The target was holo-ACP synthase from Eubacteriales: METLDRRFLQTEDPFYQMTYTEEEQLQGACSNDPSAYFCLRFAGKEAVFKALNTSPDTVRRWNQIEILNRATGAPLVNLYGDVKNAAARAGIKNIHLSLSYDKEYAVAFCVTSE

The starting nanobody, numbered sequentially rather than by an antibody scheme: QVQLVEYGGGSVQAGGYLRLSCVASGSISGIIQTGWYRQAPGKERELVASIDSAGGTNYADSVKGRFTISRDNAKNTVYLQMNSLKPEDTAVYYCAALVLGRSFTRYWGQGTQVTVSS

In silico complex, binder last:
């Protein structure tokens, strides 16, 4: 059985708790490759933030950007808090996210639309 | 490989201040978070403050309003300004950098002693 990154589990690292929502943490724990799951979500959160093109002060916590899987396996992006409000003010209605993981890197690409 | 070196530890009286520096070198392009941790004798290492690549900061409740974390990207240096120091702040302070690659990897400095006397 594949487990979470042992370093985070053993240290109870605040970064982990503050970067991922409870649902992301649950999905990651049940994933075949938790390391890939969490690395892809971090890359995804960075891509979403850049695509929102908002004030740098908008993102206070990375767990206000939640990336889950749709039933189809495609990424599902949920926004909360200040990030959700910033997206609404910018007129953003749709967020399209693509995630890719290879032997060296986690890569994400994000496009928004009205 | 990332190397971290802490500077600025020492002894001060309660109510005093210190400024710690953490200088990063090596393969630093993947650093997504830098933080200060502390460990008092007989206690677990705990996060004091952190700053991420977007400039977001986090503080332990016990230091909020007294400590400030900041970053100078040109010098690859993260600072911890510690004001209104209390004897309870006595600990070894460690700098840590979190690096994103295929996985998350944390690198640690060797630590610097901070001693606050009453």
């Amino acid at each position: 059985m594949e487990t979470l990154d042992r370093r985070f589990l053993q240290t109870e690292d605040p970064f982990y708790q503050m970067t991922y929502t409870e649902e992301e943490q649950l999905q990651g724990a049940c994933s075949n490759d938790p390391s890939a799951y969490f690395c892809l979500r971090f890359a995804g959160k960075e891509a979403v933030f850049k695509a929102l093109n908002t004030s740098p002060d908008t993102v206070r916590r990375w767990n206000q950007i939640e990336i889950l899987n749709r039933a189809t396996g495609a990424p599902l992006v949920n926004l909360y808090g200040d990030v959700k409000n910033a997206a609404a003010r910018a007129g953003i209605k749709n967020i399209h996210l693509s995630l890719s993981y290879d032997k060296e890197y986690a890569v994400a690409f994000c496009v928004t639309s009205e | 490989q990332v190397q971290l070196v802490e500077y600025g530890g020492g002894s001060v009286q309660a109510g005093g201040y210190l400024r710690l520096s953490c200088v990063a070198s090596g393969s630093i392009s993947g650093i997504i978070q830098t933080g200060w941790y502390r460990q008092a004798p007989g206690k677990e290492r705990e996060l004091v403050a952190s700053i991420d690549s977007a400039g977001g900061t986090n503080y332990a409740d016990s230091v909020k309003g007294r400590f400030t974390i900041s970053r100078d990207n040109a010098k690859n240096t993260v600072y911890l300004q510690m004001n209104s120091l209390k004897p309870e702040d006595t600990a070894v302070y460690y700098c840590a950098a979190l690096v994103l690659g295929r996985s998350f990897t944390r690198y640690w400095g060797q630590g610097t002693q901070v001693t606050v006397s009453s």

All structures and effects on binding here were computed predictions, not measurements.

Trial 1 introduced L98W and F104E into the starting design, and the modelled interaction became much weaker. In the binder's CDR3, L98 had rested on target F15, while F104 lay among target F8, F15, F38, C39 and F42. The variant could not be placed reliably. A charge in this oily patch was probably costly, though the bulkier tryptophan may also have interfered.

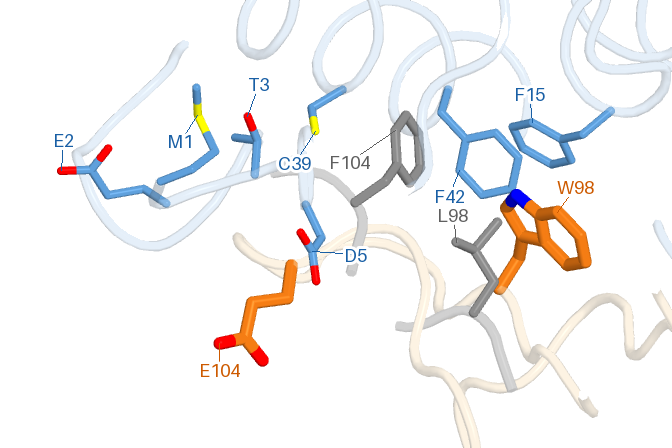
F104E and L98W near target F15, C39 and F42, with old side chains gray, new ones orange and target residues blue. These views use one predicted model apiece and draw its polar contacts as dashes; the text goes by what most predictions agree on, which may be fewer bonds.

Trial 2 combined S53A in CDR2 with S103I and F104P in CDR3, and was predicted to weaken binding greatly. The two serines had only grazed the target, whereas F104 had packed extensively. Proline removes that aromatic ring and restricts the backbone, making it the likeliest cause, but no dependable pose emerged to explain the result.

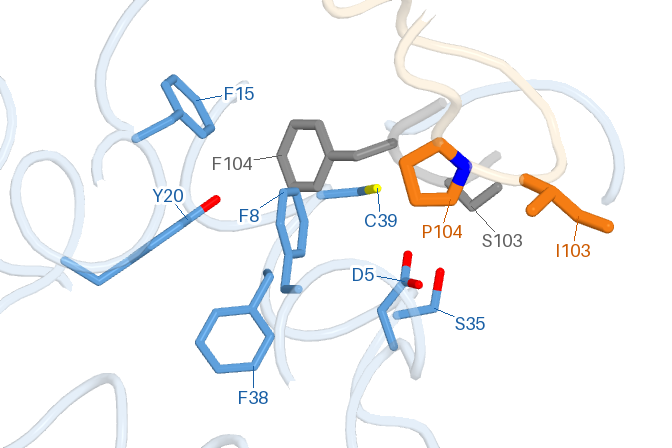
F104P and S103I laid onto the earlier pose, near target F8, F15 and F38.

Trial 3, L98D with F104I, was computed to be unfavorable. Again the binder's position was uncertain. Aspartate put a charge where leucine had met target F15, and isoleucine, although hydrophobic, lacks phenylalanine's flat face. Either could have hurt.

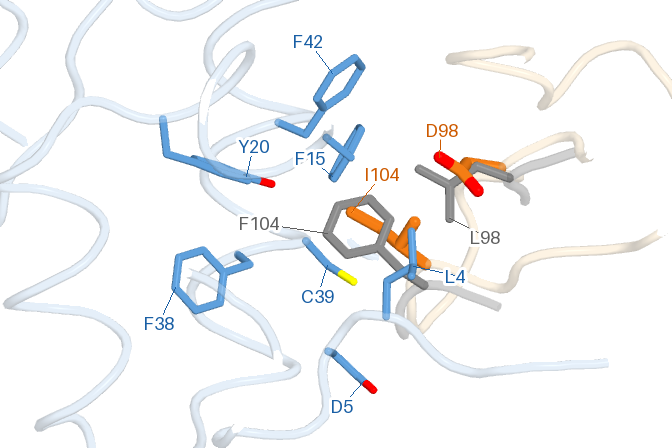
F104I and L98D near target F15, F38 and F42.

With I32V, D52F and A54Y in trial 4, the modelled interaction grew stronger. In CDR1, V32 kept isoleucine's contacts with target F15 and F42. In CDR2, D52 had hydrogen-bonded to target W62, whereas F52 packed against target P14, F15 and M18. A54 had touched only W62, but Y54 reached target F42, R60, R61 and W62 and hydrogen-bonded to T19 and the M18 backbone. Binder G55 also gained a backbone hydrogen bond to target R60. The two rings plausibly filled unused surface, though their contributions were not separated. This design became the parent, the best so far and the base for further mutations.

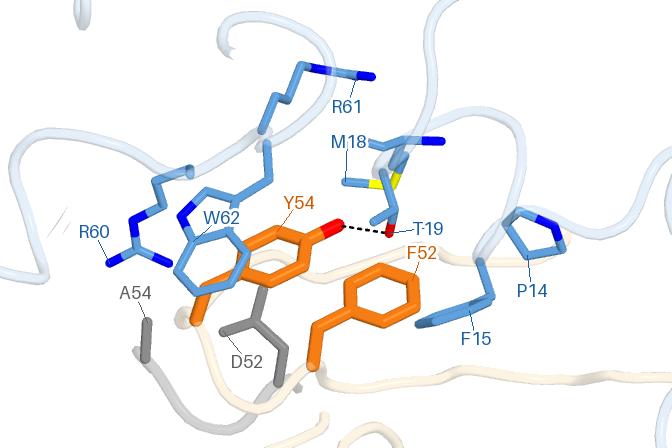
A54Y and D52F with target P14, F15, M18, T19, R60 and W62.

Trial 5, T105S in CDR3, left predicted binding essentially unchanged. Threonine had leaned on target M1, and serine made no lasting contact, suggesting that this contact mattered little. The parent was retained.

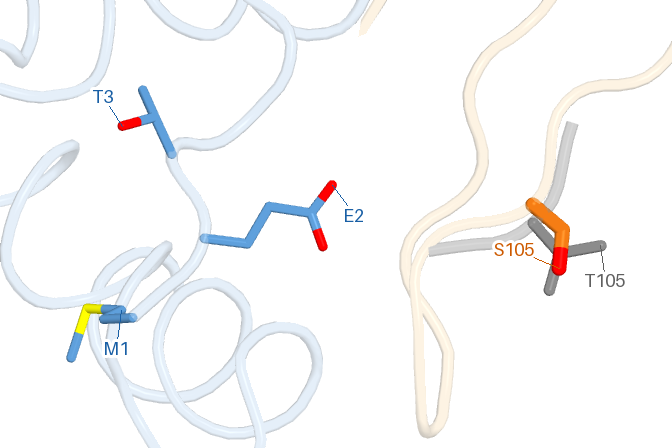
T105S beside target M1, E2 and T3.

Trial 6 paired R102K with F104L and made the binder less likely to bind, by the model. In CDR3, lysine kept arginine's hydrogen bond to the target K103 backbone but lost the bond to target Y101 and the packing along that strand. L104 packed only on target F15 and Y16, giving up L4, F38, C39 and F42. Both residues kept their general chemistry yet held less of the target.

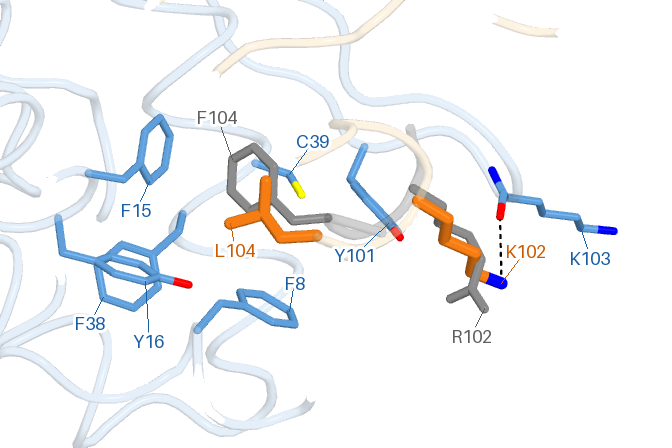
F104L and R102K with target F15, Y16, F38, Y101 and K103.

Y54F alone, in trial 7, was predicted to weaken binding. Without the hydroxyl, the hydrogen bonds to target T19 and the M18 backbone disappeared, and the ring packed only on target R60 and W62. The bond from binder G55 to R60 went too. The hydroxyl therefore seemed both to bond and to position the ring.

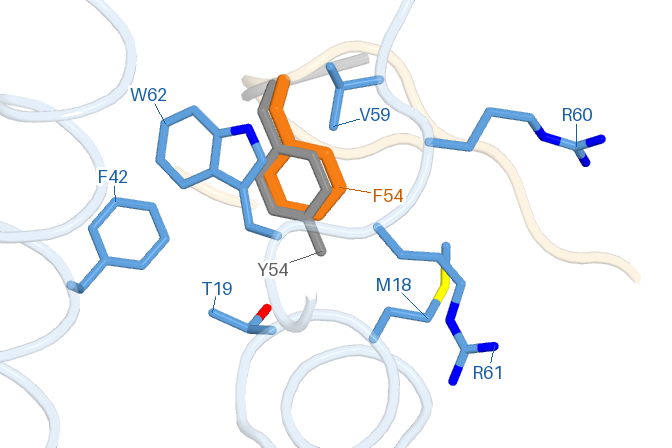
Y54F among target M18, T19, R60 and W62.

In trial 8, S50L and Y54V gave a weaker modelled interaction. Binder S50 had made no steady contact, and leucine merely brushed target M18. V54 packed on target E46, F49 and W62 without tyrosine's hydrogen bonds. The pose shifted, taking binder V32 and F52 off target F15, which suggested that Y54 had helped to seat its neighbors.

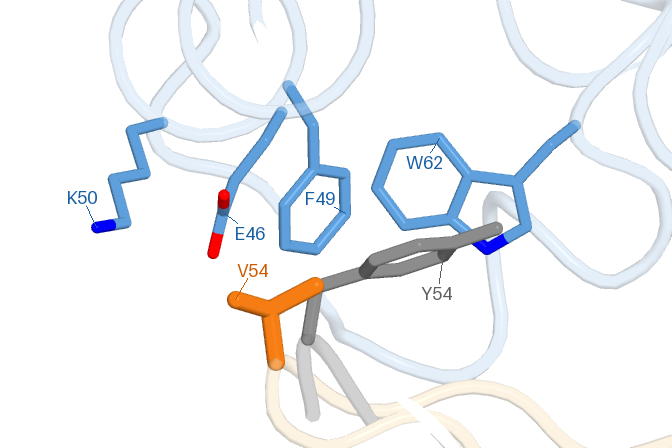
Y54V near target E46, F49 and W62, with the old binder laid onto the new pose.

Trial 9 brought together Y54L, F104L and T105N, an unfavorable set by the computation. L54 packed on target F42, E46 and W62 but could not replace the hydrogen bonds. L104 reached only target Y16 and F38, and N105 let go of target M1. The binder moved again, probably because it had lost two aromatic anchors at once.

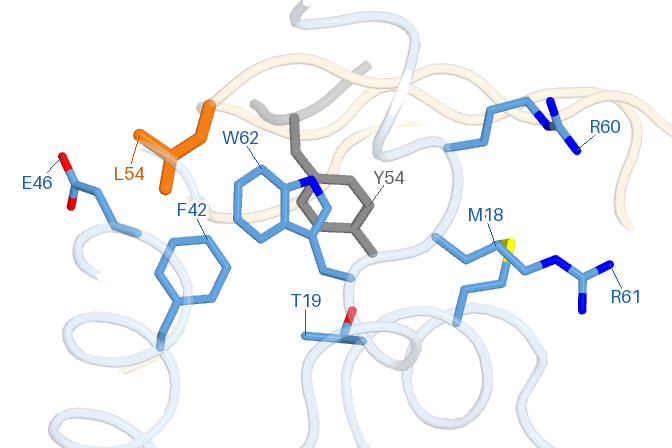
Y54L with target M18, T19, F42, E46 and W62.

Q33E and F104L, in trial 10, weakened the modelled interaction. In CDR1, glutamate kept glutamine's packing on target F15 but brought a negative charge near target D13. L104 again held only target F15 and Y16, and CDR2 lost contacts with target R60. Charge repulsion could not be separated from the loss of the ring.

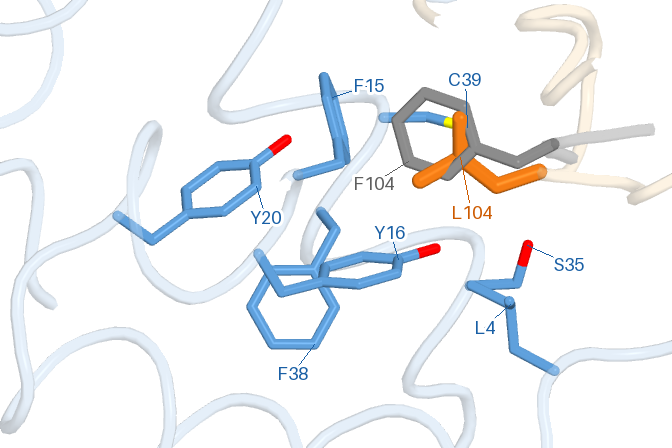
F104L near target F15, Y16, F38 and C39.

Trial 11 made the single CDR2 mutation G55P, which was predicted to strengthen binding. Proline kept glycine's backbone hydrogen bond to target R60, while binder Y54 lost its packing on target F42, so the contacts did not explain the gain. Proline may have stiffened the loop in a suitable shape. This variant became the parent.

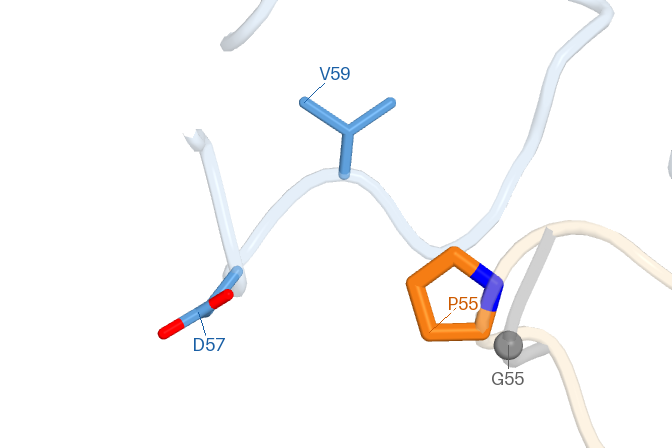
G55P near target D57 and V59.

Trial 12 applied F104L by itself, and the model judged binding less likely. Phenylalanine had packed on target F15, F38 and C39, whereas leucine met F15 and Y16. New backbone hydrogen bonds from binder R102 and R106 evidently did not compensate, and R102 lost its bond to target Y101. Leucine apparently could not span this patch as the ring did, which could account for part of the losses in trials 6, 9 and 10.

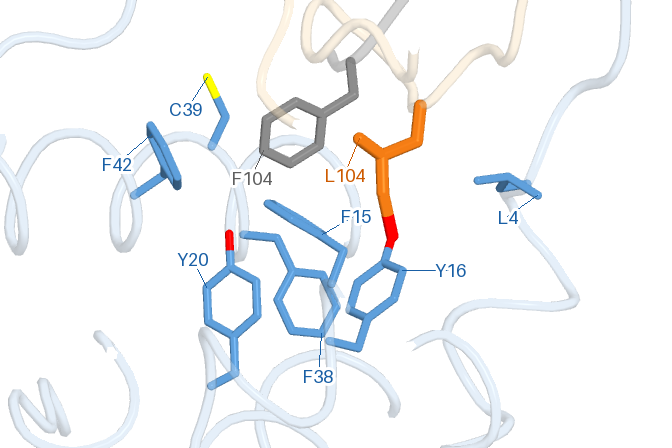
F104L with target F15, Y16, F38 and C39.

G30R with N58Y, trial 13, was computed to be favorable. In CDR1, G30 had made no stable contact, but arginine formed a salt bridge with target E46. In CDR2, Y58 lay against target P14 as asparagine had, and aromatic rings generally stack well on proline. Either change could have supplied the gain, and both were carried into the new parent.

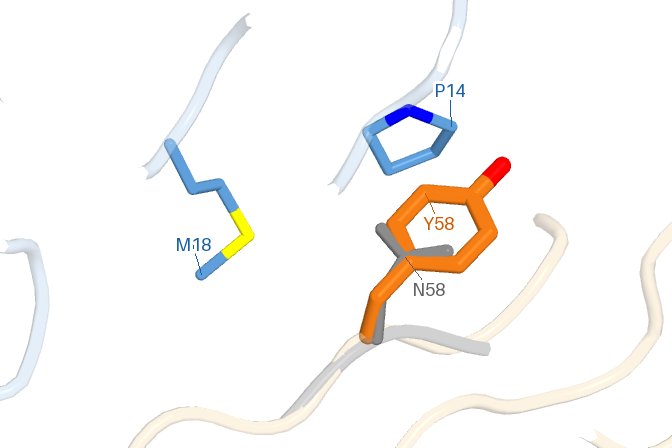
N58Y beside target P14 and M18.

Trial 14, F52Y with Y54A, was predicted to weaken binding. Y52 kept target F15, left M18, and took over the hydrogen bond to T19 and packing on F42 and W62. A54 touched only W62, so the bond to the M18 backbone and the packing on R60 and R61 were lost. A tyrosine at 52 seemingly could not do the work of both original rings.

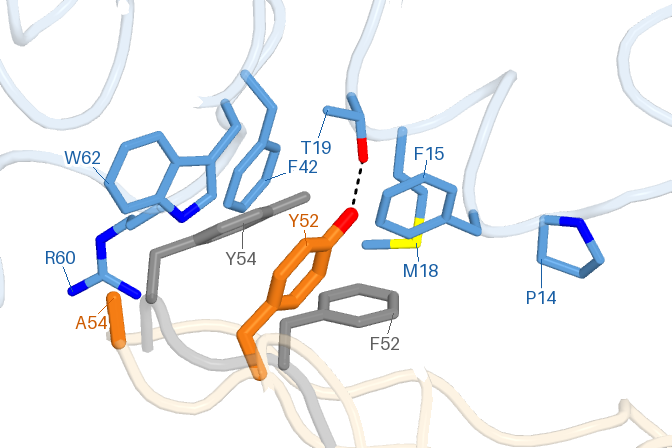
Y54A and F52Y among target F15, M18, T19, F42 and W62.

In trial 15, the CDR3 mutations V99R, G101S and F104L made the modelled interaction weaker. Binder position 99 had no steady contact as either residue, and 101 only skimmed the target. L104 packed on target Y16 and S35, abandoning F15, F38 and C39. Given trial 12, the leucine was the probable cause.

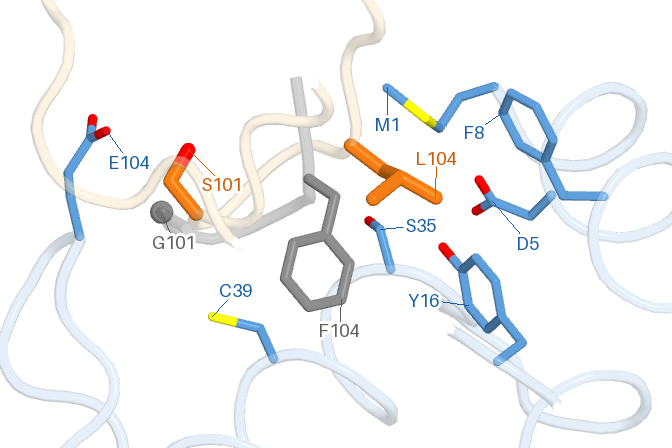
F104L and G101S near target Y16, S35 and C39.

Trial 16, Q33D with G101S, made no appreciable difference to predicted binding. D33 still packed on target F15 despite the like charge of nearby D13, and S101, like glycine, made only glancing contacts. Both seemed tolerated, further implicating F104L in trials 10 and 15. The parent was kept.

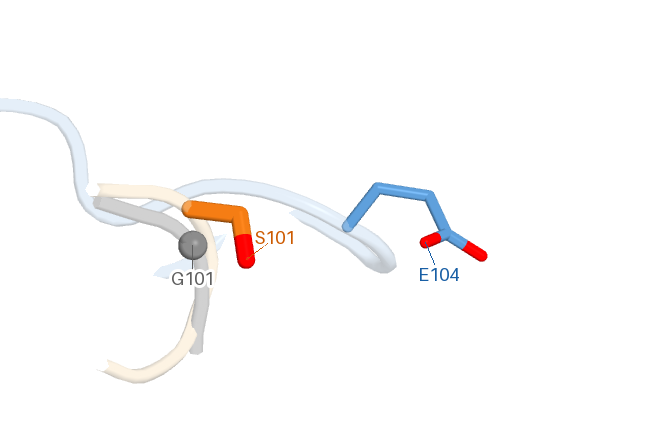
G101S beside target E104.

The best design was thus that of trial 13, carrying G30R, I32V, D52F, A54Y, G55P and N58Y. It was predicted to bind much more strongly than the start, with moderate confidence in the modelled interface.

Its sequence: QVQLVEYGGGSVQAGGYLRLSCVASGSISRIVQTGWYRQAPGKERELVASIFSYPGTYYADSVKGRFTISRDNAKNTVYLQMNSLKPEDTAVYYCAALVLGRSFTRYWGQGTQVTVSS

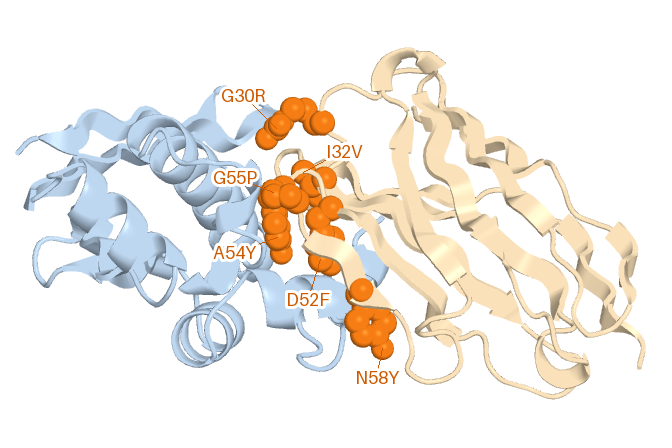
The final complex, with the target pale blue, the binder pale orange and side chains differing from the start as orange spheres.

Overall, the predictions favored two aromatic anchors on the binder. One was phenylalanine at 104, against target F15, Y16, F38 and C39. The other was tyrosine at 54, with its ring against target W62 and its hydroxyl bonding to T19 and the M18 backbone. Around them, hydrophobic V32, F52, L98 and L100 covered the target surface around F15 and F42, and proline was preferred to glycine at 55.

At the edges, the favored design placed R30 against target E46, Y58 on target P14, R102 along the strand at target Y101 and R106 against target D13, although none was tested alone. Binder positions 33, 101 and 105 tolerated modest changes. The predictions argued against removing the hydroxyl at 54 or replacing either anchor with an aliphatic residue and, less directly, against putting acidic residues on the target's hydrophobic patch.